The starting design is a 66-residue minibinder built around three helices, and its target is an alpha/beta family hydrolase from Alphaproteobacteria.

Target: MKNLICGLALLVAATAPATARGTTAGSDSNSATPIHFGTSHEITSSVLGETRTVNVWLPPEHDTAEMPYTVLYLIDGGVEQDFPHIAGLAQLGVISWQYEPLIVVGIETTERIHELTPAPEDARYRTQFDTSGGAEAFRAYIAQDVIPFIEATYRVGERRAVIGESLAGLFIVDTLLEQPDLFDDYISVSPSLWWDDQAVAGRAAERLAAAGHSDTRVYLTMGDEGGTMQAGLDTLLAALDAVEGAPEYRYVDRRETETHSTIYHGAALDALRWLYPYPPYDYGATPWYLIEGGQPDQAANEGNE

Starting binder: MRRRRREFDDEDREAYEEMKEIYELVNWSDDLGEFLDDFDPDDPSDEDLDEFYDYLDLMYYIFNKR

In silico complex, binder last:
């Protein structure tokens, strides 16, 4: 436990992969400069009592767009975590006209078993994962420090989205249940619903019944996990189906095609295409036949064809 | 595909025991459970070692995101 969870290199057989940073080939260039992809911010958090990193990717023309953009908050959003590939999907959406332009805010995690798990009620989990149970504080850090900083620093739209995989997927489900007003769109990929003997899924029906979800949307998916991962997901899906006023949700079963290691990037792409269908807000400027799934009424409303 | 050949040392055994402790509590994956039931830490085959290191890499990724 301590070696695997604390991230010490017990895997000293160089399990450290090549970083996302480029490799200098040993040849100097007269014009070699770092590629700039986004902006890194240091946030002094009174909630956590420490300084934390938040990374931001902005669509081109974000300052001058007619409508401000939705912010996609990414849990595990460090530059060596998921920030490059998720921000890359946001960039692809702009370049290829696949979905609405999004601002990506990567929230770095440093001790994930602590930050992303609700306090375990099961004494066995508390013993096995003795640094766990910091999710309430981490959510408060996001709500009180990160979101206000982003909204004061950048021109942002009304909707907040959140995305994450594995333990971050668990944190997102827990946030939906415990503080549903924090985000509008929740994207949870292979959520670690085994946590605390499936207690998060086990309280889903009660929590969903206690709150309104009139404008909340949820994307859920899971690969070939099985066991208590799948059992927890099945319980959560049953609650979402049974509870009056539960949020709109989409579940995509990826058991036959994806593993925990392979699921994230393609699932994120599908989630963005579902939530933010192209074009974002200018049907009159884009002919319907250039829009995937476009219809004359959708693409040409302004023109009144 | 052959990953690499090395002797199953004390650090590997410690990681195996930790993996077992976590799985016995959590039981999150059918495939991991089947692997752990069949693995012999005192005399693993080369194929078992390759699979062990694959699971170790996966669990490291799950907990550390690196």
């Amino acid at each position: 436990m301590k070696n695997l969870i604390c991230g010490l290199a017990l895997l000293v057989a160089a399990t450290a992969p090549a970083t996302a940073r480029g490799t200098t080939a040993g040849s100097d260039s007269n014009s070699a400069t770092p590629i700039h992809f986004g902006t890194s911010h240091e946030i002094t958090s009174s909630v956590l009592g420490e300084t934390r990193t938040v990374n931001v990717w902005l669509p081109p023309e974000h300052d001058t767009a007619e409508m401000p953009y939705t912010v996609l908050y990414l849990i595990d959003g460090g530059v060596e975590q998921d920030f490059p590939h998720i921000a890359g999907l946001a960039q692809l959406g702009v370049i290829s006209w696949q979905y609405e332009p999004l601002i990506v805010v990567g929230i770095e995690t440093t001790e994930r078993i602590h930050e992303l798990t609700p306090a375990p009620e099961d004494a066995r989990y508390r013993t096995q994962f003795d640094t766990s149970g910091g999710a309430e504080a981490f959510r408060a850090y996001i709500a009180q420090d990160v979101i206000p900083f982003i909204e004061a620093t950048y021109r942002v739209g009304e909707r907040r989205a959140v995305i994450g995989e594995s333990l971050a997927g668990l944190f997102i489900v827990d946030t939906l249940l415990e503080q549903p007003d924090l985000f509008d769109d929740y994207i949870s990929v292979s959520p670690s619903l085994w946590w605390d003997d499936q207690a998060v899924a086990g309280r889903a029906a009660e929590r969903l019944a206690a709150a309104g979800h009139s404008d909340t949307r949820v994307y859920l998916t899971m690969g070939d996990e099985g066991g208590t991962m799948q059992a927890g997901l099945d319980t959560l899906l049953a609650a979402l189906d049974a509870v009056e006023g539960a949020p709109e949700y989409r579940y995509v079963d990826r058991r036959e095609t994806e593993t925990h290691s392979t699921i994230y990037h393609g699932a994120a792409l599908d989630a963005l295409r579902w939530l933010y269908p192209y074009p974002p807000y200018d049907y009159g400027a884009t002919p319907w036949y250039l829009i995937e799934g476009g219809q004359p009424d959708q693409a040409a409303n302004e023109g009144n064809e | 595909m052959r990953r690499r050949r090395r002797e199953f040392d004390d650090e590997d055994r410690e990681a195996y025991e930790e993996m077992k402790e976590i799985y016995e509590l959590v039981n999150w994956s059918d495939d991991l459970g089947e692997f752990l039931d069949d693995f012999d830490p005192d005399d693993p085959s080369d194929e078992d070692l390759d699979e062990f290191y694959d699971y170790l890499d996966l669990m490291y990724y799950i907990f550390n995101k690196r």

The binder's first helix lies against the target's N-terminus and the region around Tyr125, and the following loop meets target Trp194 and Thr228. Its third helix and tail reach target Leu4, Arg112, Glu165 and His260. All structures and substitution effects here come from computational prediction, with nothing measured. Each design alters the baseline, the best binder so far.

## Design 1

Problem: What does p.Val26Thr do to predicted affinity?

Solution: It raises it, and Thr26 joins the baseline. Like valine, threonine touches target Tyr125 and Trp194 and hydrogen-bonds through its backbone to Thr228, though it loses Phe129. Binder Ile22 picks up that ring, and binder Asp30 gains a backbone bond to target Glu225. A similarly shaped but more polar side chain may suit this partly polar site.

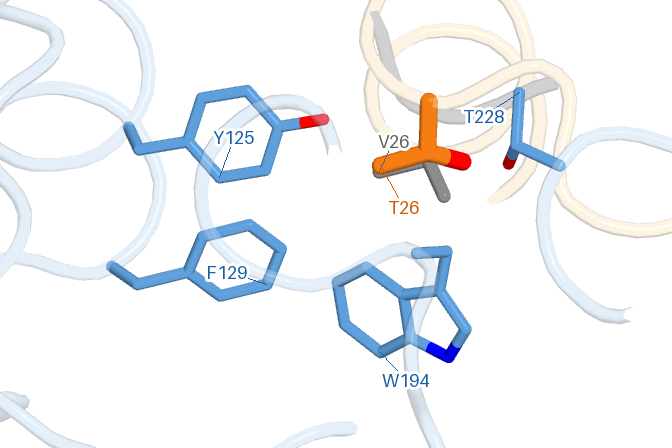
Position 26 (p.Val26Thr) beside Tyr125, Phe129, Trp194 and Thr228, with the old side chain gray, the new one orange and target residues blue. Only one of the repeated predictions is pictured each time, with dashes for its possible hydrogen bonds; a bond that most other predictions lack is treated as absent in the text.

## Design 2

Problem: Sort p.Phe63Trp by predicted binding: stronger, weaker or no change.

Solution: Much weaker. Phe63 sits among target Ile5, Ile113, Phe129 and Trp194. Tryptophan keeps these and adds Cys6, Leu167 and a backbone bond to Arg112, but binder residues 27 and 30 lose bonds to target Thr228 and Glu225. The larger ring probably shifts the binder.

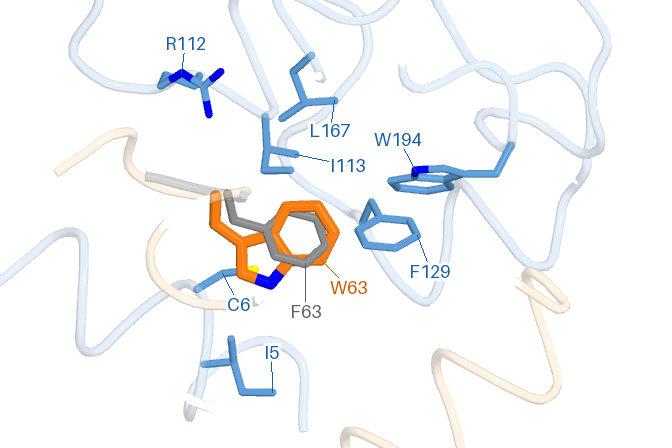
p.Phe63Trp amid target Ile5, Ile113, Phe129 and Trp194.

## Design 3

Problem: Is p.Met1Arg expected to bind more strongly or more weakly than the baseline?

Solution: Neither; it is about equivalent, and is not kept. The binder's first residue makes no lasting target contact in either form.

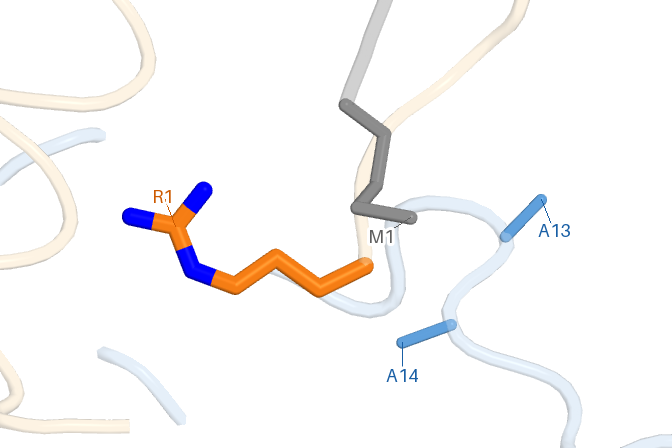
p.Met1Arg near target Ala13 and Ala14, with the old binder overlaid on the new pose.

## Design 4

Problem: Does p.Glu18Asp + p.Asn64Leu + p.Lys65Glu favour or disfavour modelled binding?

Solution: It strongly disfavours it. The shorter Asp18 loses target Lys2 and Asn3, and Leu64 trades a hydrogen bond to target Leu4 for contact with Ile5. Glu65 gives up salt bridges to target Asp82 and Glu165, although binder Arg66 takes them over. Reversing charge beside these acids is a plausible cost, but no substitution is isolated.

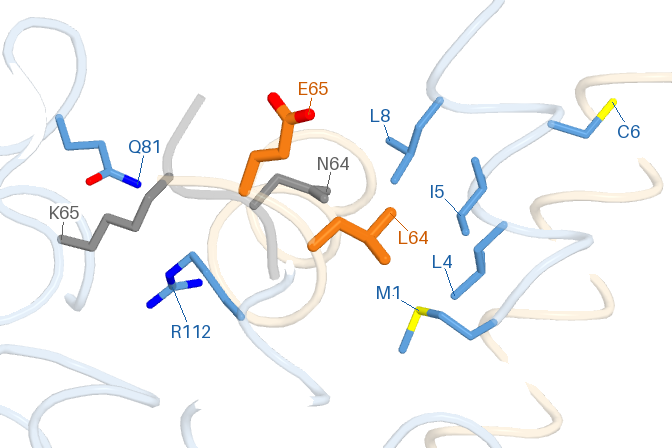
p.Asn64Leu and p.Lys65Glu with target Leu4, Ile5, Gln81 and Arg112.

## Design 5

Problem: Is p.Ser29Gln + p.Leu58Thr + p.Asn64Met predicted to be better, worse or the same?

Solution: Worse. Gln29 gains a hydrogen bond to target Glu225, but Thr58 loses leucine's faint contact with target Ser261. Met64 rests against target Ile5 and cannot replace asparagine's bond to the Leu4 backbone. That loss, shared with Design 4, may contribute.

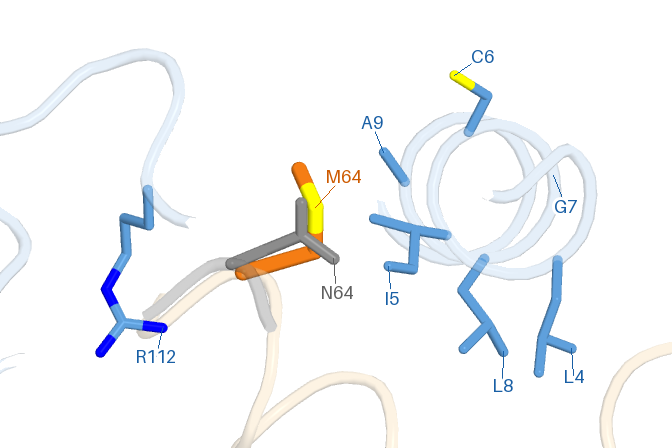
p.Asn64Met alongside target Leu4 through Ala9 and Arg112.

## Design 6

Problem: How does p.Asn27Gly + p.Trp28Pro + p.Lys65Gly change computed affinity?

Solution: It lowers it sharply. Gly27 preserves the backbone bonds to target Thr228. Pro28 keeps target Trp194 but loses Met229, while Gly65 abandons the salt bridges to target Asp82 and Glu165. Proline's rigidity, the missing charge or both could be responsible.

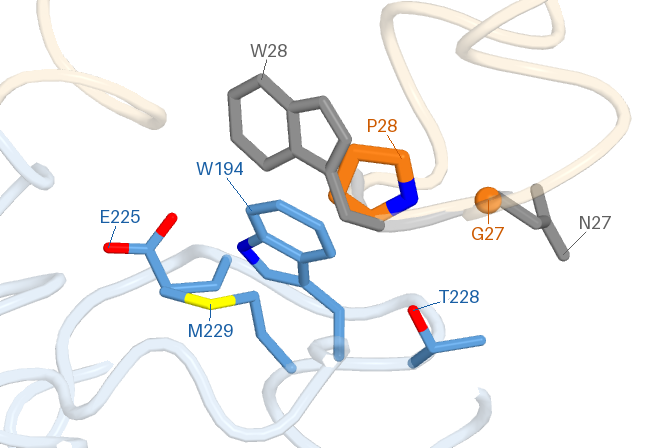
p.Asn27Gly and p.Trp28Pro by target Trp194, Glu225, Thr228 and Met229.

## Design 7

Problem: Does the prediction class p.Trp28Met as stronger, weaker or unchanged?

Solution: Stronger, so Met28 is carried forward. Tryptophan leans on target Trp194 and Met229. Methionine retains Trp194 and forms a backbone-to-backbone hydrogen bond with Met229. A slimmer, flexible side chain may let the main chains meet, and unlike proline it keeps its backbone NH.

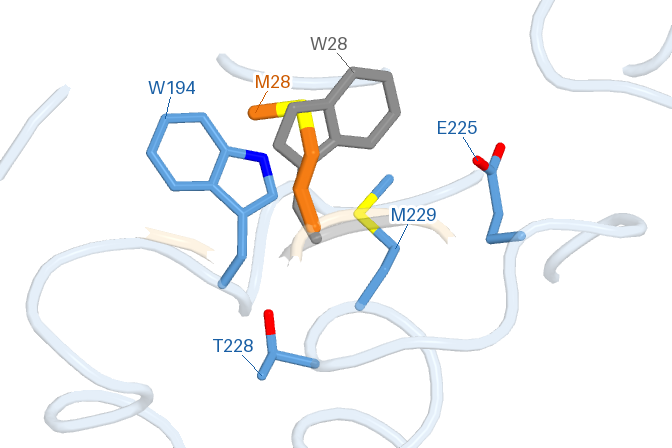
p.Trp28Met next to target Trp194, Glu225, Thr228 and Met229.

## Design 8

Problem: Which better describes p.Glu18Asp + p.Glu21Asp + p.Arg66Gln, a stronger or a weaker predicted binder?

Solution: A weaker one. Asp18 still bonds to target Asn3 but no longer to the Leu4 backbone. Asp21 loses a salt bridge to target Lys2, and Gln66 loses one to target Glu80. Shorter reach and lost charge pairing both fit, and cannot be separated here.

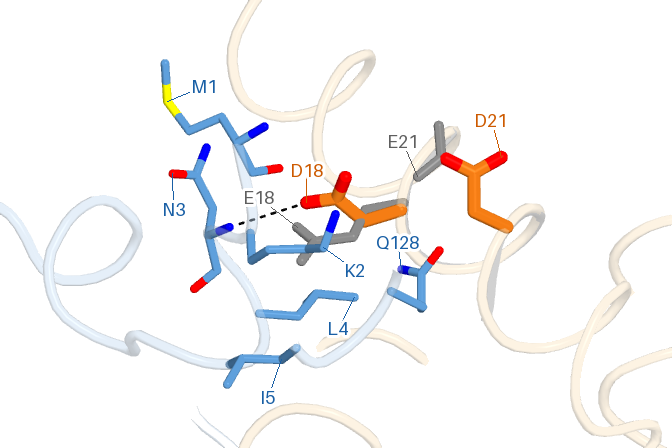
p.Glu18Asp and p.Glu21Asp with target Met1 through Ile5 and Gln128.

## Design 9

Problem: Comment on whether p.Lys65Arg is expected to favour or disfavour binding.

Solution: It does neither, and Lys65 stays. Arginine preserves the salt bridges to target Asp82 and Glu165 and adds contact with Gln81. It also brings its charge close to target Arg112, which may offset any benefit.

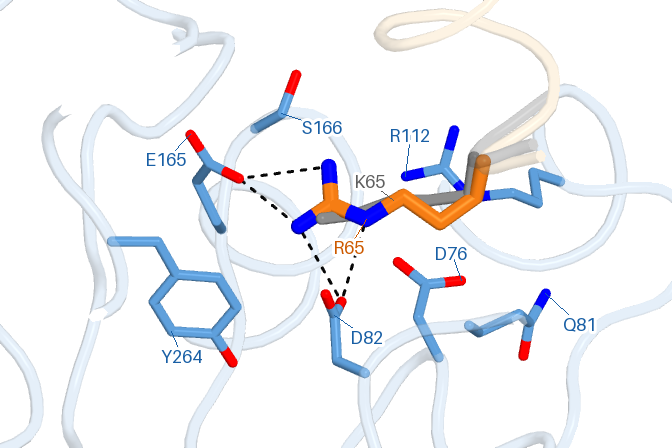
p.Lys65Arg among target Asp76, Asp82, Arg112 and Glu165.

## Design 10

Problem: Is modelled binding better, worse or the same with p.Arg3Pro?

Solution: About the same, so the baseline stands. Neither side chain engages the target consistently from this position in the binder's N-terminal loop.

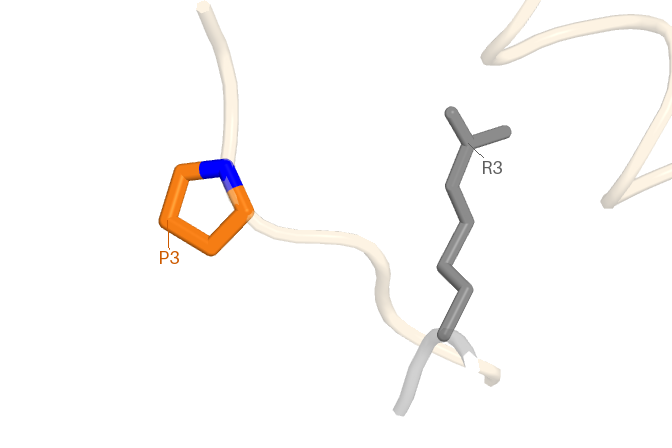
p.Arg3Pro, with the old binder overlaid on the new pose and no target residue close enough to draw.

## Design 11

Problem: What happens to predicted affinity with p.Ser29Lys?

Solution: It hardly changes, and Ser29 stays. Serine only grazes the target's Glu225–Gly227 loop, whereas lysine forms a salt bridge with Glu225. Binder Leu56 and Tyr60 meanwhile lose target Leu4 and Gly7, perhaps cancelling the gain.

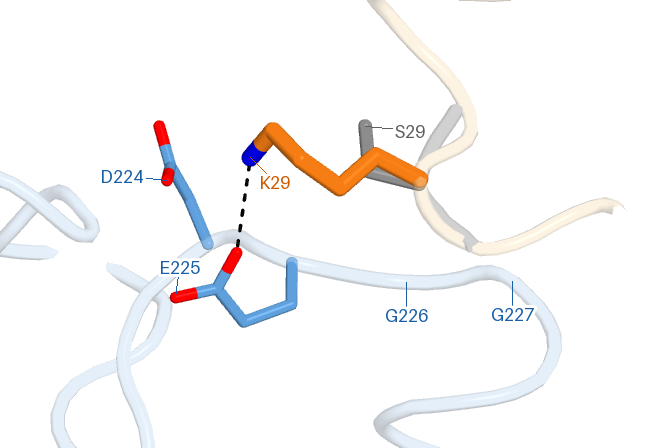
p.Ser29Lys beside target Asp224 through Gly227.

## Design 12

Problem: Place p.Thr26Val + p.Asn27Gly + p.Met28Trp in a predicted bin: stronger, weaker or no change.

Solution: Weaker. Val26 loses target Tyr125, while Gly27 holds on to target Thr228. Trp28 touches more of the target, including Glu225 and His260, but gives up the backbone bond to Met229. Undoing the gains of Designs 1 and 7 is the likely cause.

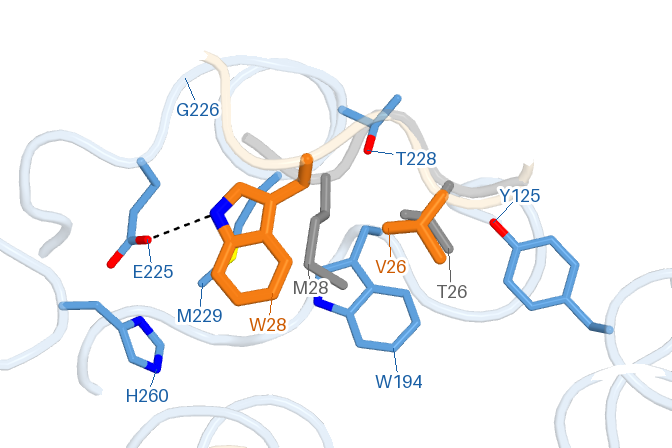
p.Thr26Val and p.Met28Trp with target Tyr125, Trp194, Glu225, Met229 and His260.

## Design 13

Problem: Is p.Ala15Ile + p.Leu25Ser + p.Asp30Tyr a stronger or weaker binder in the prediction?

Solution: A far weaker one. Ile15 gains contact with target Asn3, but Ser25 only brushes target Arg124, Tyr125 and Gln128, where leucine fitted snugly. Tyr30 loses aspartate's hydrogen bonds to target Glu225 and Gly227, and binder Met28 loses its backbone bond too. Loosening both patches probably explains the drop.

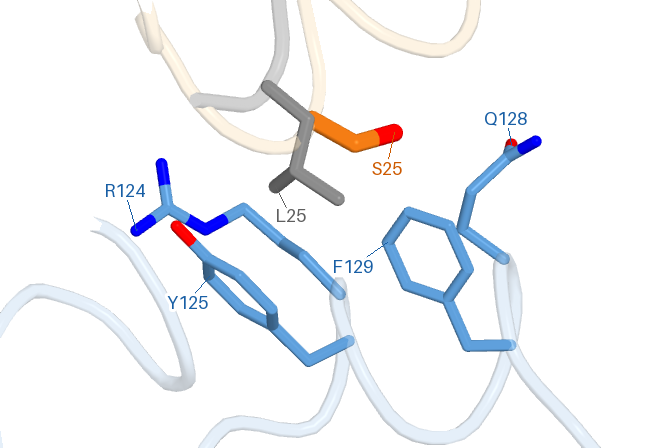
p.Leu25Ser facing target Arg124, Tyr125, Gln128 and Phe129.

## Design 14

Problem: Does p.Arg3Pro + p.Leu25Val + p.Asn27Gly help or hinder computed binding?

Solution: It helps, and all three enter the baseline. Pro3, neutral alone, remains out of contact. Val25 keeps leucine's target partners, Arg124, Tyr125 and Gln128, and Gly27 keeps the backbone bonds to target Thr228. These contacts do not explain the gain, and neither Val25 nor Gly27 is tested alone.

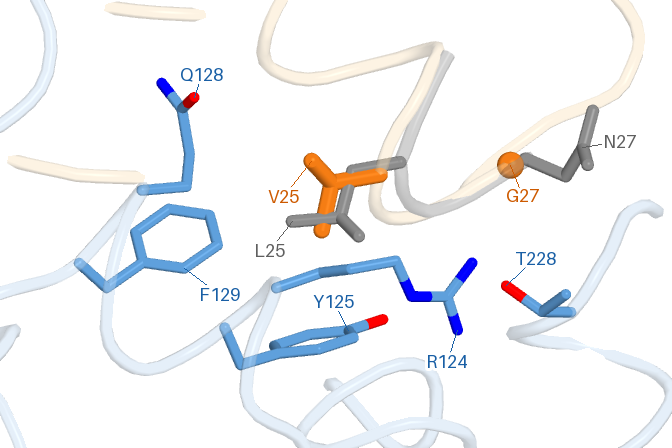
p.Leu25Val and p.Asn27Gly near target Arg124, Tyr125, Gln128 and Thr228.

## Design 15

Problem: Is p.Glu21Asp + p.Ser29Asn + p.Lys65Gly expected to bind better, worse or the same?

Solution: Worse. Position 21 is peripheral before and after, and Asn29 adds a bond to the target's Glu225 backbone. Gly65 forfeits the salt bridges to target Asp82 and Glu165, while binder Met28 and Phe63 lose backbone bonds. Removing lysine is the likeliest cause, though it is not isolated.

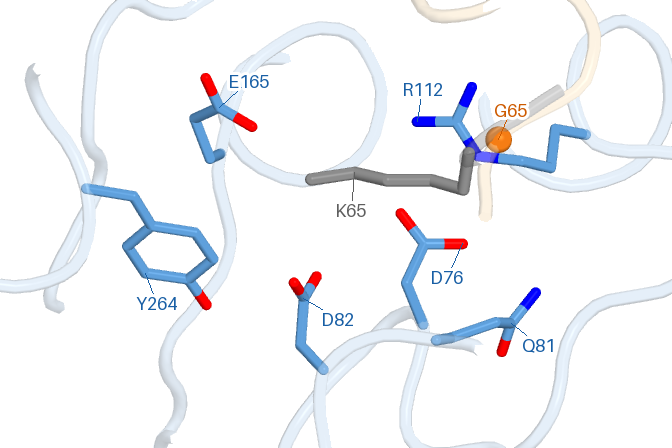
p.Lys65Gly with target Asp76, Asp82, Arg112 and Glu165.

## What the target wants

Design 14 is the overall best, carrying p.Arg3Pro + p.Leu25Val + p.Val26Thr + p.Asn27Gly + p.Trp28Met, and is predicted to bind far better than the start.

Final binder: MRPRRREFDDEDREAYEEMKEIYEVTGMSDDLGEFLDDFDPDDPSDEDLDEFYDYLDLMYYIFNKR

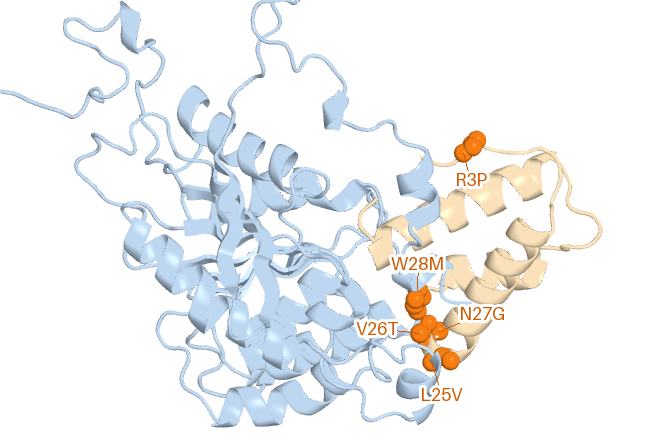
The final complex, with the target pale blue, the binder pale orange and side chains that differ from the start as orange spheres.

The predictions favour a binder whose backbone at positions 26–30 bonds closely to the target's Glu225–Met229 stretch. Threonine suits position 26 and methionine 28, both against target Trp194, while glycine is accepted at 27. Phenylalanine at 63 fits the hydrophobic pocket better than tryptophan.

Evidence from combined substitutions is less certain. It favours an aliphatic residue at binder position 25, a positive charge at 65 facing target Asp82 and Glu165, and hydrogen bonds to the target backbone from Glu18, Asp30 and Asn64.

Avoid enlarging binder position 63, and be wary of proline at 28, serine at 25, hydrophobic residues at 64, and glycine or an acid at 65. Changes at positions 1, 3 and 29 alone bring no predicted benefit, and extra contacts do not guarantee one.